Our target was an ArsR family transcriptional regulator from an Acidobacteriota bacterium: MTDTELRELQRVTLDEVERGQILLVLANAYPRRLTPKVLRYLLKKRCYDLDSDNLDFHMEYLREKGGWVSIEGCEGSGQARPVRITPAGIDLIDSAS

Our starting binder was a 119-residue nanobody: QVKLQESGGGLVQPGGSLRLSCASSVPVRKLNVTGWYRQAPGKQRELVAGITSTGIIFYADSVKGRFTISRDDAKNTVFLQMNSLTTEDTAVYYCNALLRRGVFYLQYWGQGTQVTVSS

Computed backbone of the complex, before any changes:
């Protein structure tokens, strides 16, 4: 019993926490979209310092894995590509309550 | 979303005691981990104590024997009893909660409460 819960806590990784924080920041902005630049700034103010490549990787993961974020614009176009949490992402956060 | 509100901070003399409270907007028993971090000036935020949904408790070595974490499920509140305080305990204390969602964790923070130990 106690060992199982301790092992679960030990498996918590920075990637898992960073993905959750991305969703929480985007949920606070909903329905507004945030550019990756603004998103990185807000995450850093919450003590989560992600570089651009890590943030891009997490955003694509969240989009592909569960459709929890929506990304505007064409990849590789030089555009800012604003991001927003989807209703599926909001439902996931709210189901905790 | 989970909202956390700390209270009970203040100024206390060395050797004194304070009790911090963290009120949660959701039942604490549904939070995988609830606990306390602190951040002293010029230092990184550090874990102080935590309690799991099933009641497993853990402490940082620097506070063992002096601090006690507890929770009151009826009040949705987690407490940190701090005894034998020293100036090295001076910090902003933050309530923190982890909530598992599939393949990631949601981490929630309170706004912090200042504890100052000074003669």
């Amino acid at each position: 019993m106690t060992d199982t819960e301790l092992r679960e806590l030990q498996r918590v990784t920075l990637d898992e926490v960073e993905r959750g924080q991305i969703l929480l920041v985007l949920a606070n902005a909903y329905p507004r979209r945030l550019t990756p630049k603004v998103l990185r700034y807000l995450l850093k103010k919450r003590c989560y310092d992600l570089d651009s490549d890590n943030l891009d990787f997490h955003m694509e993961y969240l989009r592909e894995k569960g459709g929890w974020v929506s990304i505007e614009g064409c990849e590789g176009s030089g555009q800012a590509r604003p991001v927003r949490i989807t209703p599926a992402g909001i439902d996931l956060i709210d189901s905790a309550s | 979303q989970v909202k956390l509100q700390e209270s009970g901070g203040g100024l206390v003399q060395p050797g004194g005691s304070l009790r911090l409270s963290c009120a949660s907007s959701v039942p604490v028993r549904k939070l995988n981990v609830t606990g306390w971090y602190r951040q002293a000036p010029g230092k990184q935020r550090e874990l102080v104590a935590g309690i799991t949904s099933t009641g497993i408790i853990f402490y940082a070595d620097s506070v063992k024997g002096r601090f006690t974490i507890s929770r009151d499920d009826a009040k949705n509140t987690v407490f940190l009893q701090m005894n034998s305080l020293t100036t090295e305990d001076t910090a902003v204390y933050y309530c923190n909660a982890l909530l598992r969602r599939g393949v990631f964790y949601l981490q929630y923070w309170g706004q912090g409460t200042q504890v100052t130990v000074s003669s």

The site was largely helical, and the nanobody met it mainly through its CDR3 loop. Binder Phe104 and Leu106 lay on a hydrophobic patch around target Gly20, Leu23, Leu24, Trp68, Leu92 and Ile93, while binder Gln107 reached target Val17, Gln21 and Tyr48. Numbering here is sequential along each chain, with no antibody scheme. Every structure and every shift in binding came from computation, not experiment. Each mutant was built on, and compared with, the best design so far, which I'll call the parent.

Let's begin with p.Ile56Val/p.Val103Asp/p.Gln107Ala. What it produced was weaker predicted binding. In the parent, Val103 touched target Tyr61, Gln107 hydrogen-bonded to target Tyr48, and Ile56 in CDR2 had no lasting contact. The mutant could not be placed reliably. Losing the glutamine side chain may have hurt, but the three changes could not be disentangled.

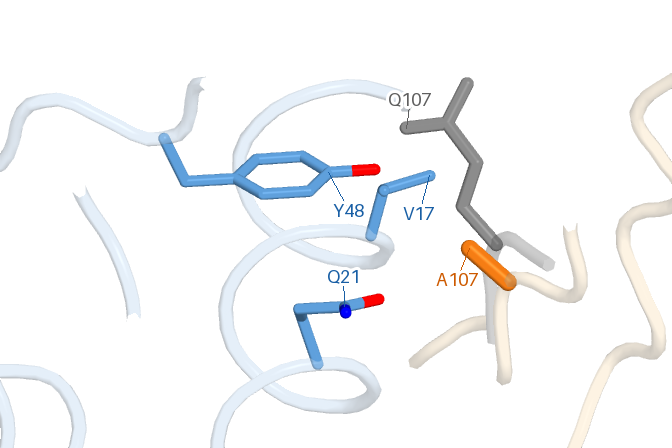
The p.Gln107Ala change, with the old side chain gray, the new one orange, and target Val17, Gln21 and Tyr48 blue. Here and below, any dashes link polar atoms that lie close in one sampled model; the text follows the consensus of the predictions, so the two can differ.

When p.Leu106Arg was introduced into the parent, modelled binding declined. The leucine had rested against target Gly20, Leu24 and Ile93, and with arginine no convincing complex emerged. Presumably a long, charged side chain was a poor match for that greasy surface.

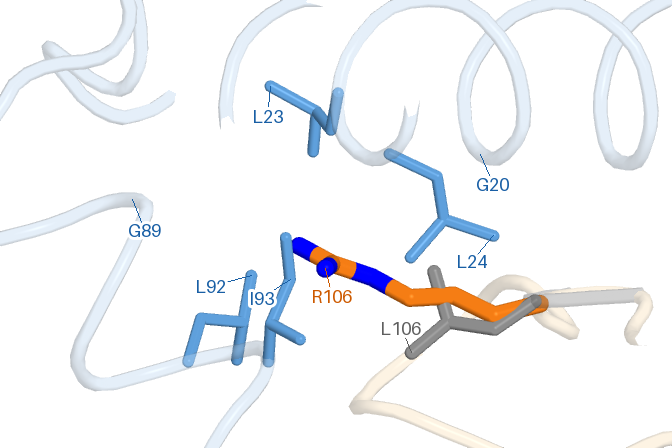
The p.Leu106Arg change, overlaid on the parent's pose, near target Gly20, Leu24 and Ile93.

In terms of predicted binding, p.Phe104Pro was a step backward from the parent. The aromatic ring had contacted target Glu16, Gly20, Leu23, Trp68 and Leu92. The mutant's placement was uncertain, so I can only suggest that this version of the loop could not accommodate a smaller residue with a constrained backbone.

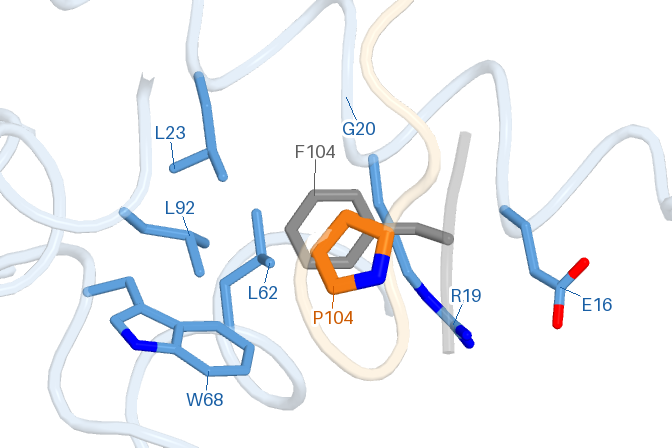
The p.Phe104Pro change among target Glu16, Gly20, Leu23, Trp68 and Leu92.

Here's the takeaway for p.Arg101Ala/p.Val103Glu: computed binding improved greatly. Binder Arg101 had hydrogen-bonded to target Ser95 and the Leu92 backbone, whereas alanine simply leaned on Leu92. Binder Val103 had only touched target Tyr61; glutamate hydrogen-bonded to it, lay against Trp68 and formed a salt bridge with Lys65.

The pose also shifted, moving binder Phe104 from target Glu16 and Gly20 toward Tyr61 and Leu62, and bringing binder Leu99 against target Ser97. Charge pairing or reseating could have helped, though neither change was tested alone. This mutant became the parent.

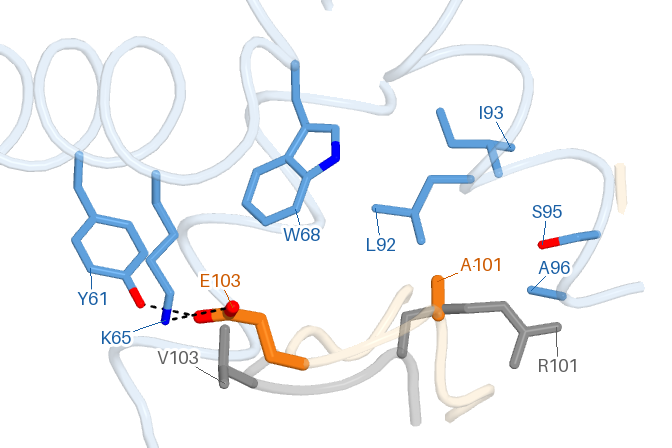
The p.Arg101Ala/p.Val103Glu changes with target Tyr61, Lys65, Trp68, Leu92 and Ser95.

The predicted grip of the p.Val33Asp/p.Glu103Thr/p.Phe104Asp mutant loosened sharply. Val33 in CDR1 had made no consistent contact, but the other changes removed the partner of target Lys65 and swapped a nestled ring for a carboxylate. No dependable arrangement was found. Burying charge is costly, which may have been part of the trouble.

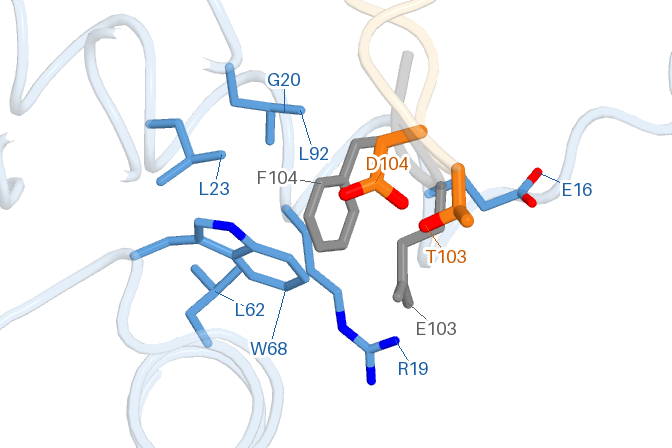
The p.Glu103Thr/p.Phe104Asp changes, overlaid on the parent's pose, near target Arg19, Leu23 and Trp68.

The p.Gln107Ala mutant was expected to bind less avidly than the parent. Alanine kept the backbone hydrogen bond to target Gln21 and nestled against that residue, but lost the contact with Val17 and the hydrogen bond to Tyr48. A new contact between binder Ala101 and target Ala96 apparently did not compensate for the shorter reach.

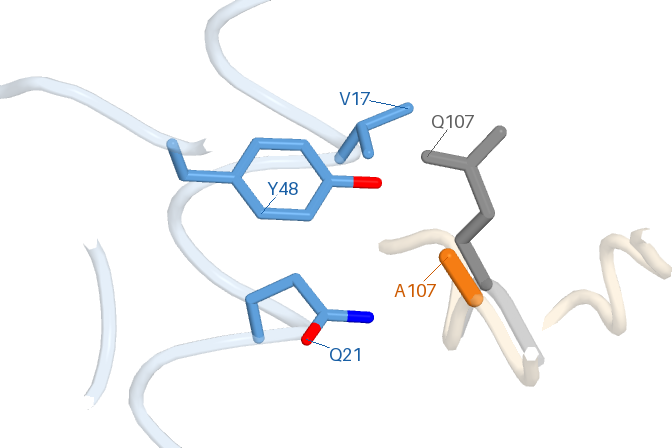
The p.Gln107Ala change beside target Val17, Gln21 and Tyr48.

What p.Leu99Arg/p.Phe104Arg produced was much weaker modelled binding. Binder Leu99 had covered target Ala96 and Ser97, and Phe104 had sat among target Leu23, Leu62, Trp68 and Leu92. The mutant found no trustworthy position, plausibly because both changes brought charge to places where nonpolar side chains had fitted.

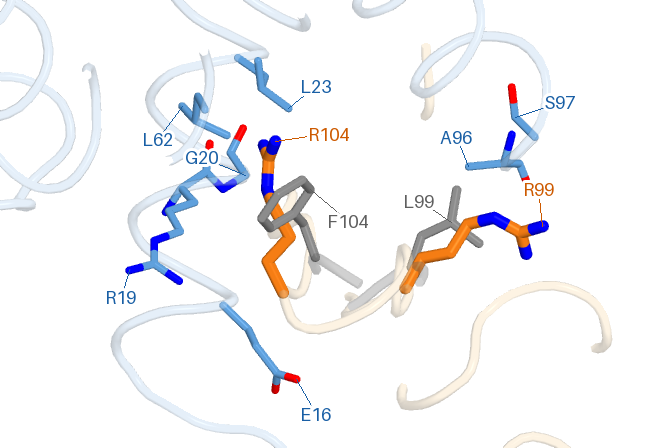
The p.Leu99Arg/p.Phe104Arg changes, overlaid on the parent's pose, near target Arg19, Leu23, Ala96 and Ser97.

When p.Glu103Ser/p.Phe104Asp/p.Leu106Glu went into the parent, predicted binding fell steeply. The complex was too uncertain to read. Still, serine could not preserve the salt bridge to target Lys65, and acids replaced the residues covering target Leu23, Leu24 and Ile93, probably leaving that patch without a suitable partner.

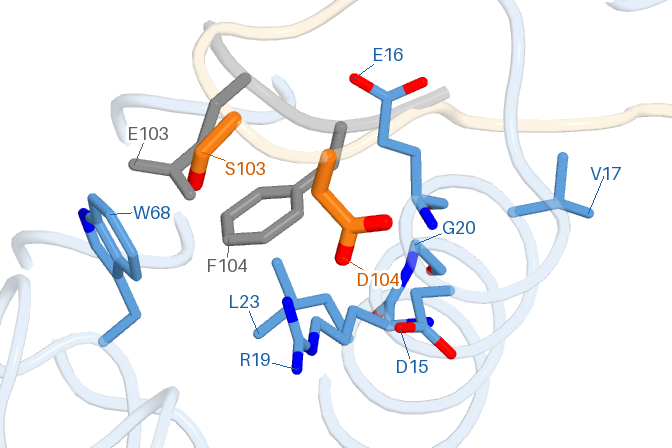
The p.Glu103Ser/p.Phe104Asp changes, overlaid on the parent's pose, near target Glu16, Arg19 and Trp68.

As for p.Phe58Asn/p.Arg100Phe/p.Tyr108Trp, it was a long step backward in computed binding. Phe58 in CDR2 had rested on target Leu6, Arg100 had grazed target Ala96, and Tyr108 had lain against target Leu24. With no credible model of the mutant complex, the contacts could not tell us which change mattered.

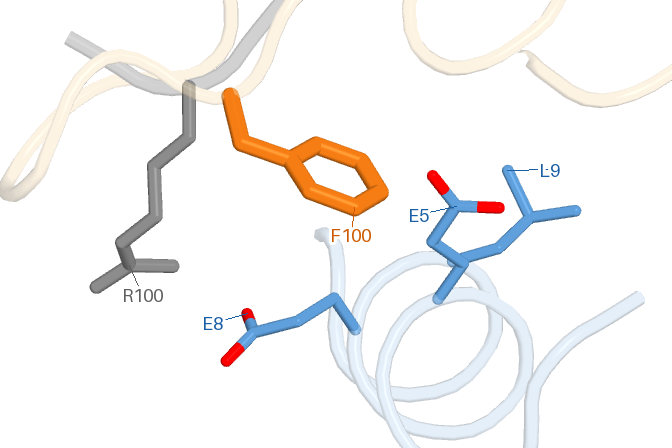
The p.Arg100Phe change with target Glu5, Glu8 and Leu9.

The takeaway for p.Phe104Tyr/p.Gln107Thr was that predicted binding deteriorated badly. Tyrosine added a hydroxyl to a ring in largely nonpolar surroundings, and threonine was probably too short to reach target Tyr48 as glutamine had. Either could have contributed, but the binding geometry remained unresolved.

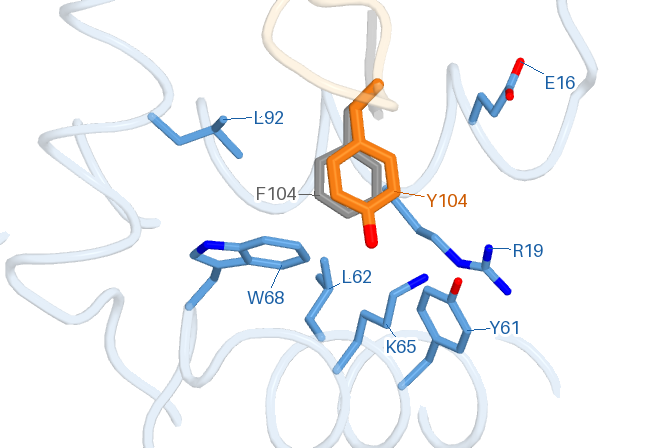
The p.Phe104Tyr change among target Tyr61, Leu62, Trp68 and Leu92.

With p.Phe104Pro, now alongside Ala101 and Glu103, the modelled grip tightened. Proline retained contact with target Arg19, Leu23, Trp68 and Leu92 while giving up Tyr61 and Leu62, and binder Glu103 lost its bonds to target Tyr61 and Lys65. Over in CDR2, Phe58 gained target Met1 and Leu9, and Tyr59 made a backbone hydrogen bond with Met1.

Remember that this same change had hurt the starting design. The changes at 101 and 103 had perhaps seated the loop so that proline's rigidity suited it. This mutant was carried forward as the parent.

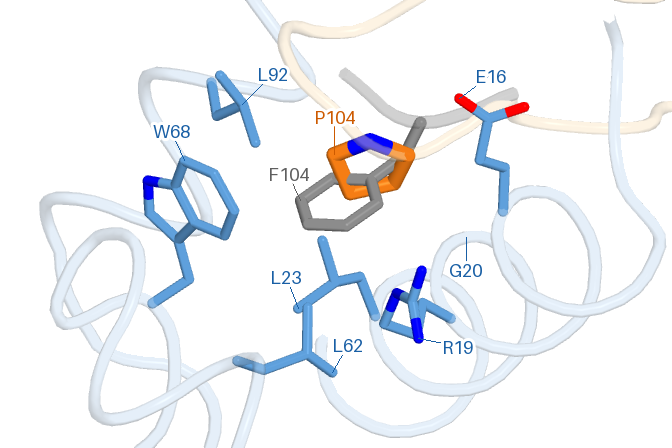
The p.Phe104Pro change among target Arg19, Leu23, Trp68 and Leu92.

On this background, the p.Gln107Ala mutant was predicted to bind far less avidly than the parent. Again the backbone bond to target Gln21 survived while the Val17 and Tyr48 contacts vanished. Binder Phe58 and Tyr59 also let go of target Met1, suggesting that the glutamine helped steady the wider interface.

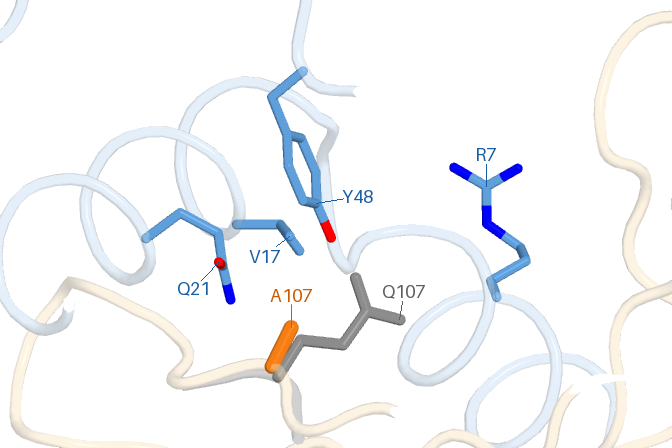
The p.Gln107Ala change with target Arg7, Val17, Gln21 and Tyr48.

What p.Ala101Phe gave us was far weaker computed binding. Alanine had sat against target Leu92, and the mutant could not be positioned with confidence. Since the long but flexible arginine had once fitted here, I suspect the difficulty was the ring's rigid bulk in the reseated loop.

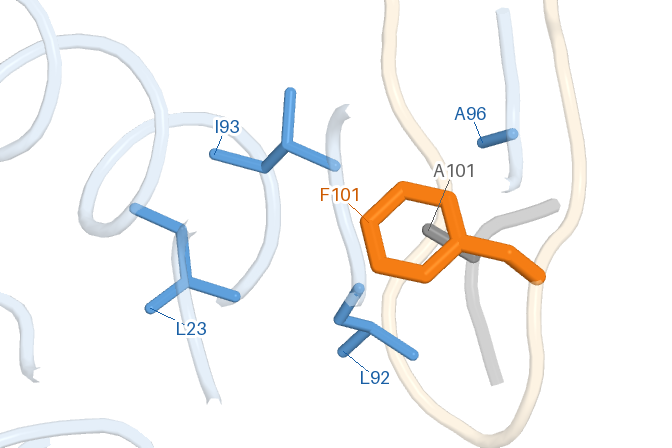
The p.Ala101Phe change near target Leu23, Leu92, Ile93 and Ala96.

When p.Leu99Ala was introduced, predicted binding dropped markedly. Leucine had pressed against Ala96 and Ser97 at the target's C-terminus, whereas alanine only brushed them, and binder Glu103 lost contact with target Trp68. The larger side chain seemed to brace this part of the loop.

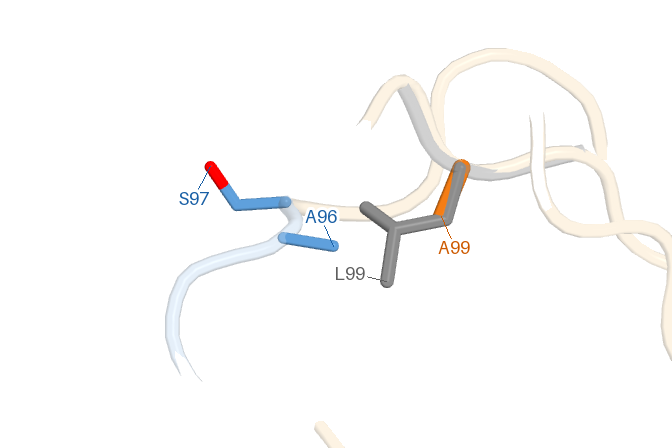
The p.Leu99Ala change beside target Ala96 and Ser97.

In terms of modelled binding, p.Val26Ile/p.Phe58Tyr/p.Tyr59Glu was an improvement over the parent. In CDR1, the longer Ile26 settled onto target Ser97, which valine had merely skimmed. In CDR2, Tyr58 kept target Leu9 and exchanged Met1 and Leu6 for Thr4, while Glu59 lost the backbone bond to Met1 and had no stable partner.

Elsewhere, binder Lys30 hydrogen-bonded to the target's Ser97 backbone, binder Val33 met target Leu9, and framework Tyr37 hydrogen-bonded to target Glu5, although binder Arg100 lost a salt bridge to target Glu16. The benefit may have come from this broad readjustment, and no single change could claim it. All three passed into the new parent.

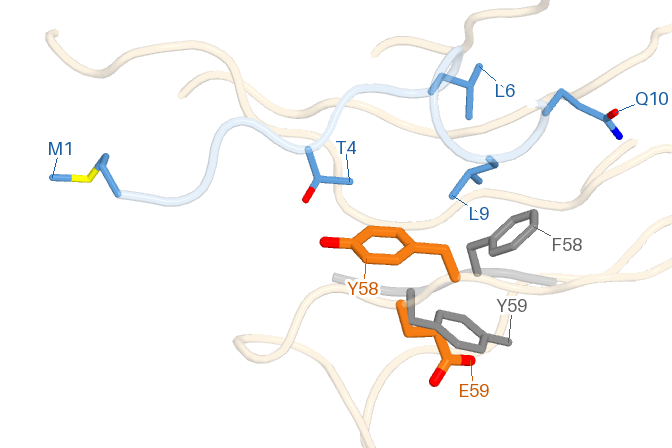
The p.Phe58Tyr/p.Tyr59Glu changes with target Met1, Thr4, Leu6 and Leu9.

Here's the takeaway for p.Ser53Gly: computed binding deteriorated severely. This CDR2 serine had only a glancing contact with target Gln10, and losing that hardly explained the result. However, binder Lys30 lost its hydrogen bond to target Ser97, and Tyr37 its bonds to target Glu5 and Leu6. Glycine's flexibility may have unsettled the surrounding surface.

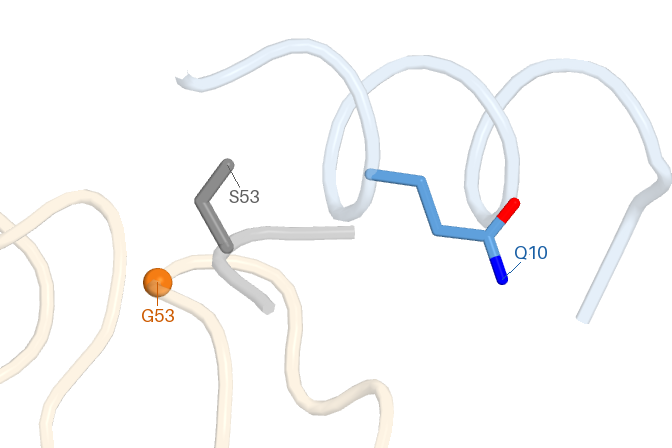
The p.Ser53Gly change beside target Gln10.

The predicted grip of the p.Thr34Met/p.Tyr108Ser mutant slackened greatly. Thr34 in CDR1 had scarcely reached target Leu6, while Tyr108 had covered target Leu24. No well-defined complex resulted. Removing the aromatic cover was a plausible cause, but so was crowding by methionine.

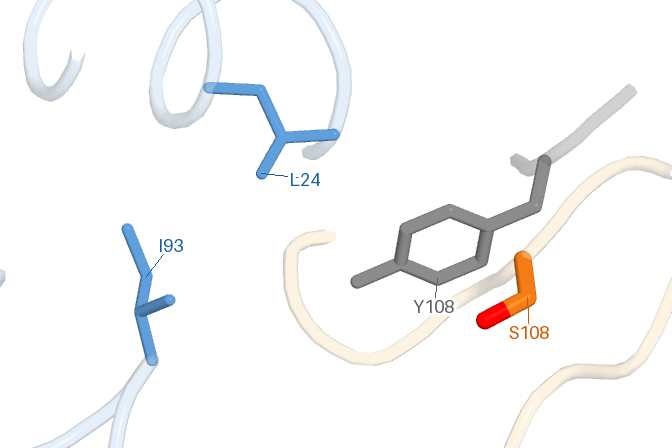
The p.Tyr108Ser change near target Leu24 and Ile93.

The best design overall therefore carried p.Val26Ile/p.Phe58Tyr/p.Tyr59Glu/p.Arg101Ala/p.Val103Glu/p.Phe104Pro. Its interface was modelled with confidence, and it was predicted to bind far better than the starting nanobody.

Its sequence was: QVKLQESGGGLVQPGGSLRLSCASSIPVRKLNVTGWYRQAPGKQRELVAGITSTGIIYEADSVKGRFTISRDDAKNTVFLQMNSLTTEDTAVYYCNALLRAGEPYLQYWGQGTQVTVSS

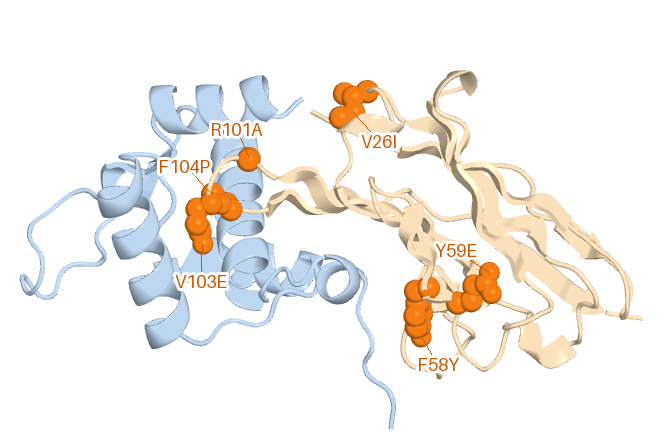
The whole final complex, with the target pale blue, the binder pale orange, and side chains that differ from the start as orange spheres.

So what did this target want from a binder? The predictions favored a CDR3 with nonpolar cover: Leu99 on the target's C-terminus, Leu106 on target Gly20, Leu24 and Ile93, and probably an aromatic at 108. They favored glutamine at 107, long enough to hydrogen-bond to target Tyr48, and a small residue at 101 together with glutamate at 103, which ended up paired with target Arg19, though close to the like charge of Glu16. Position 104 suited a nonpolar ring, with proline preferred only once 101 and 103 had changed.

Beyond that loop, the favored design engaged the target's N-terminal stretch through Val33, Tyr37, Tyr58 and their neighbors, and kept serine at 53. The things to avoid, by these predictions, were charge at 106 and probably 104, a bulky ring at 101, glycine at 53, and trimming Leu99 or Gln107 to alanine.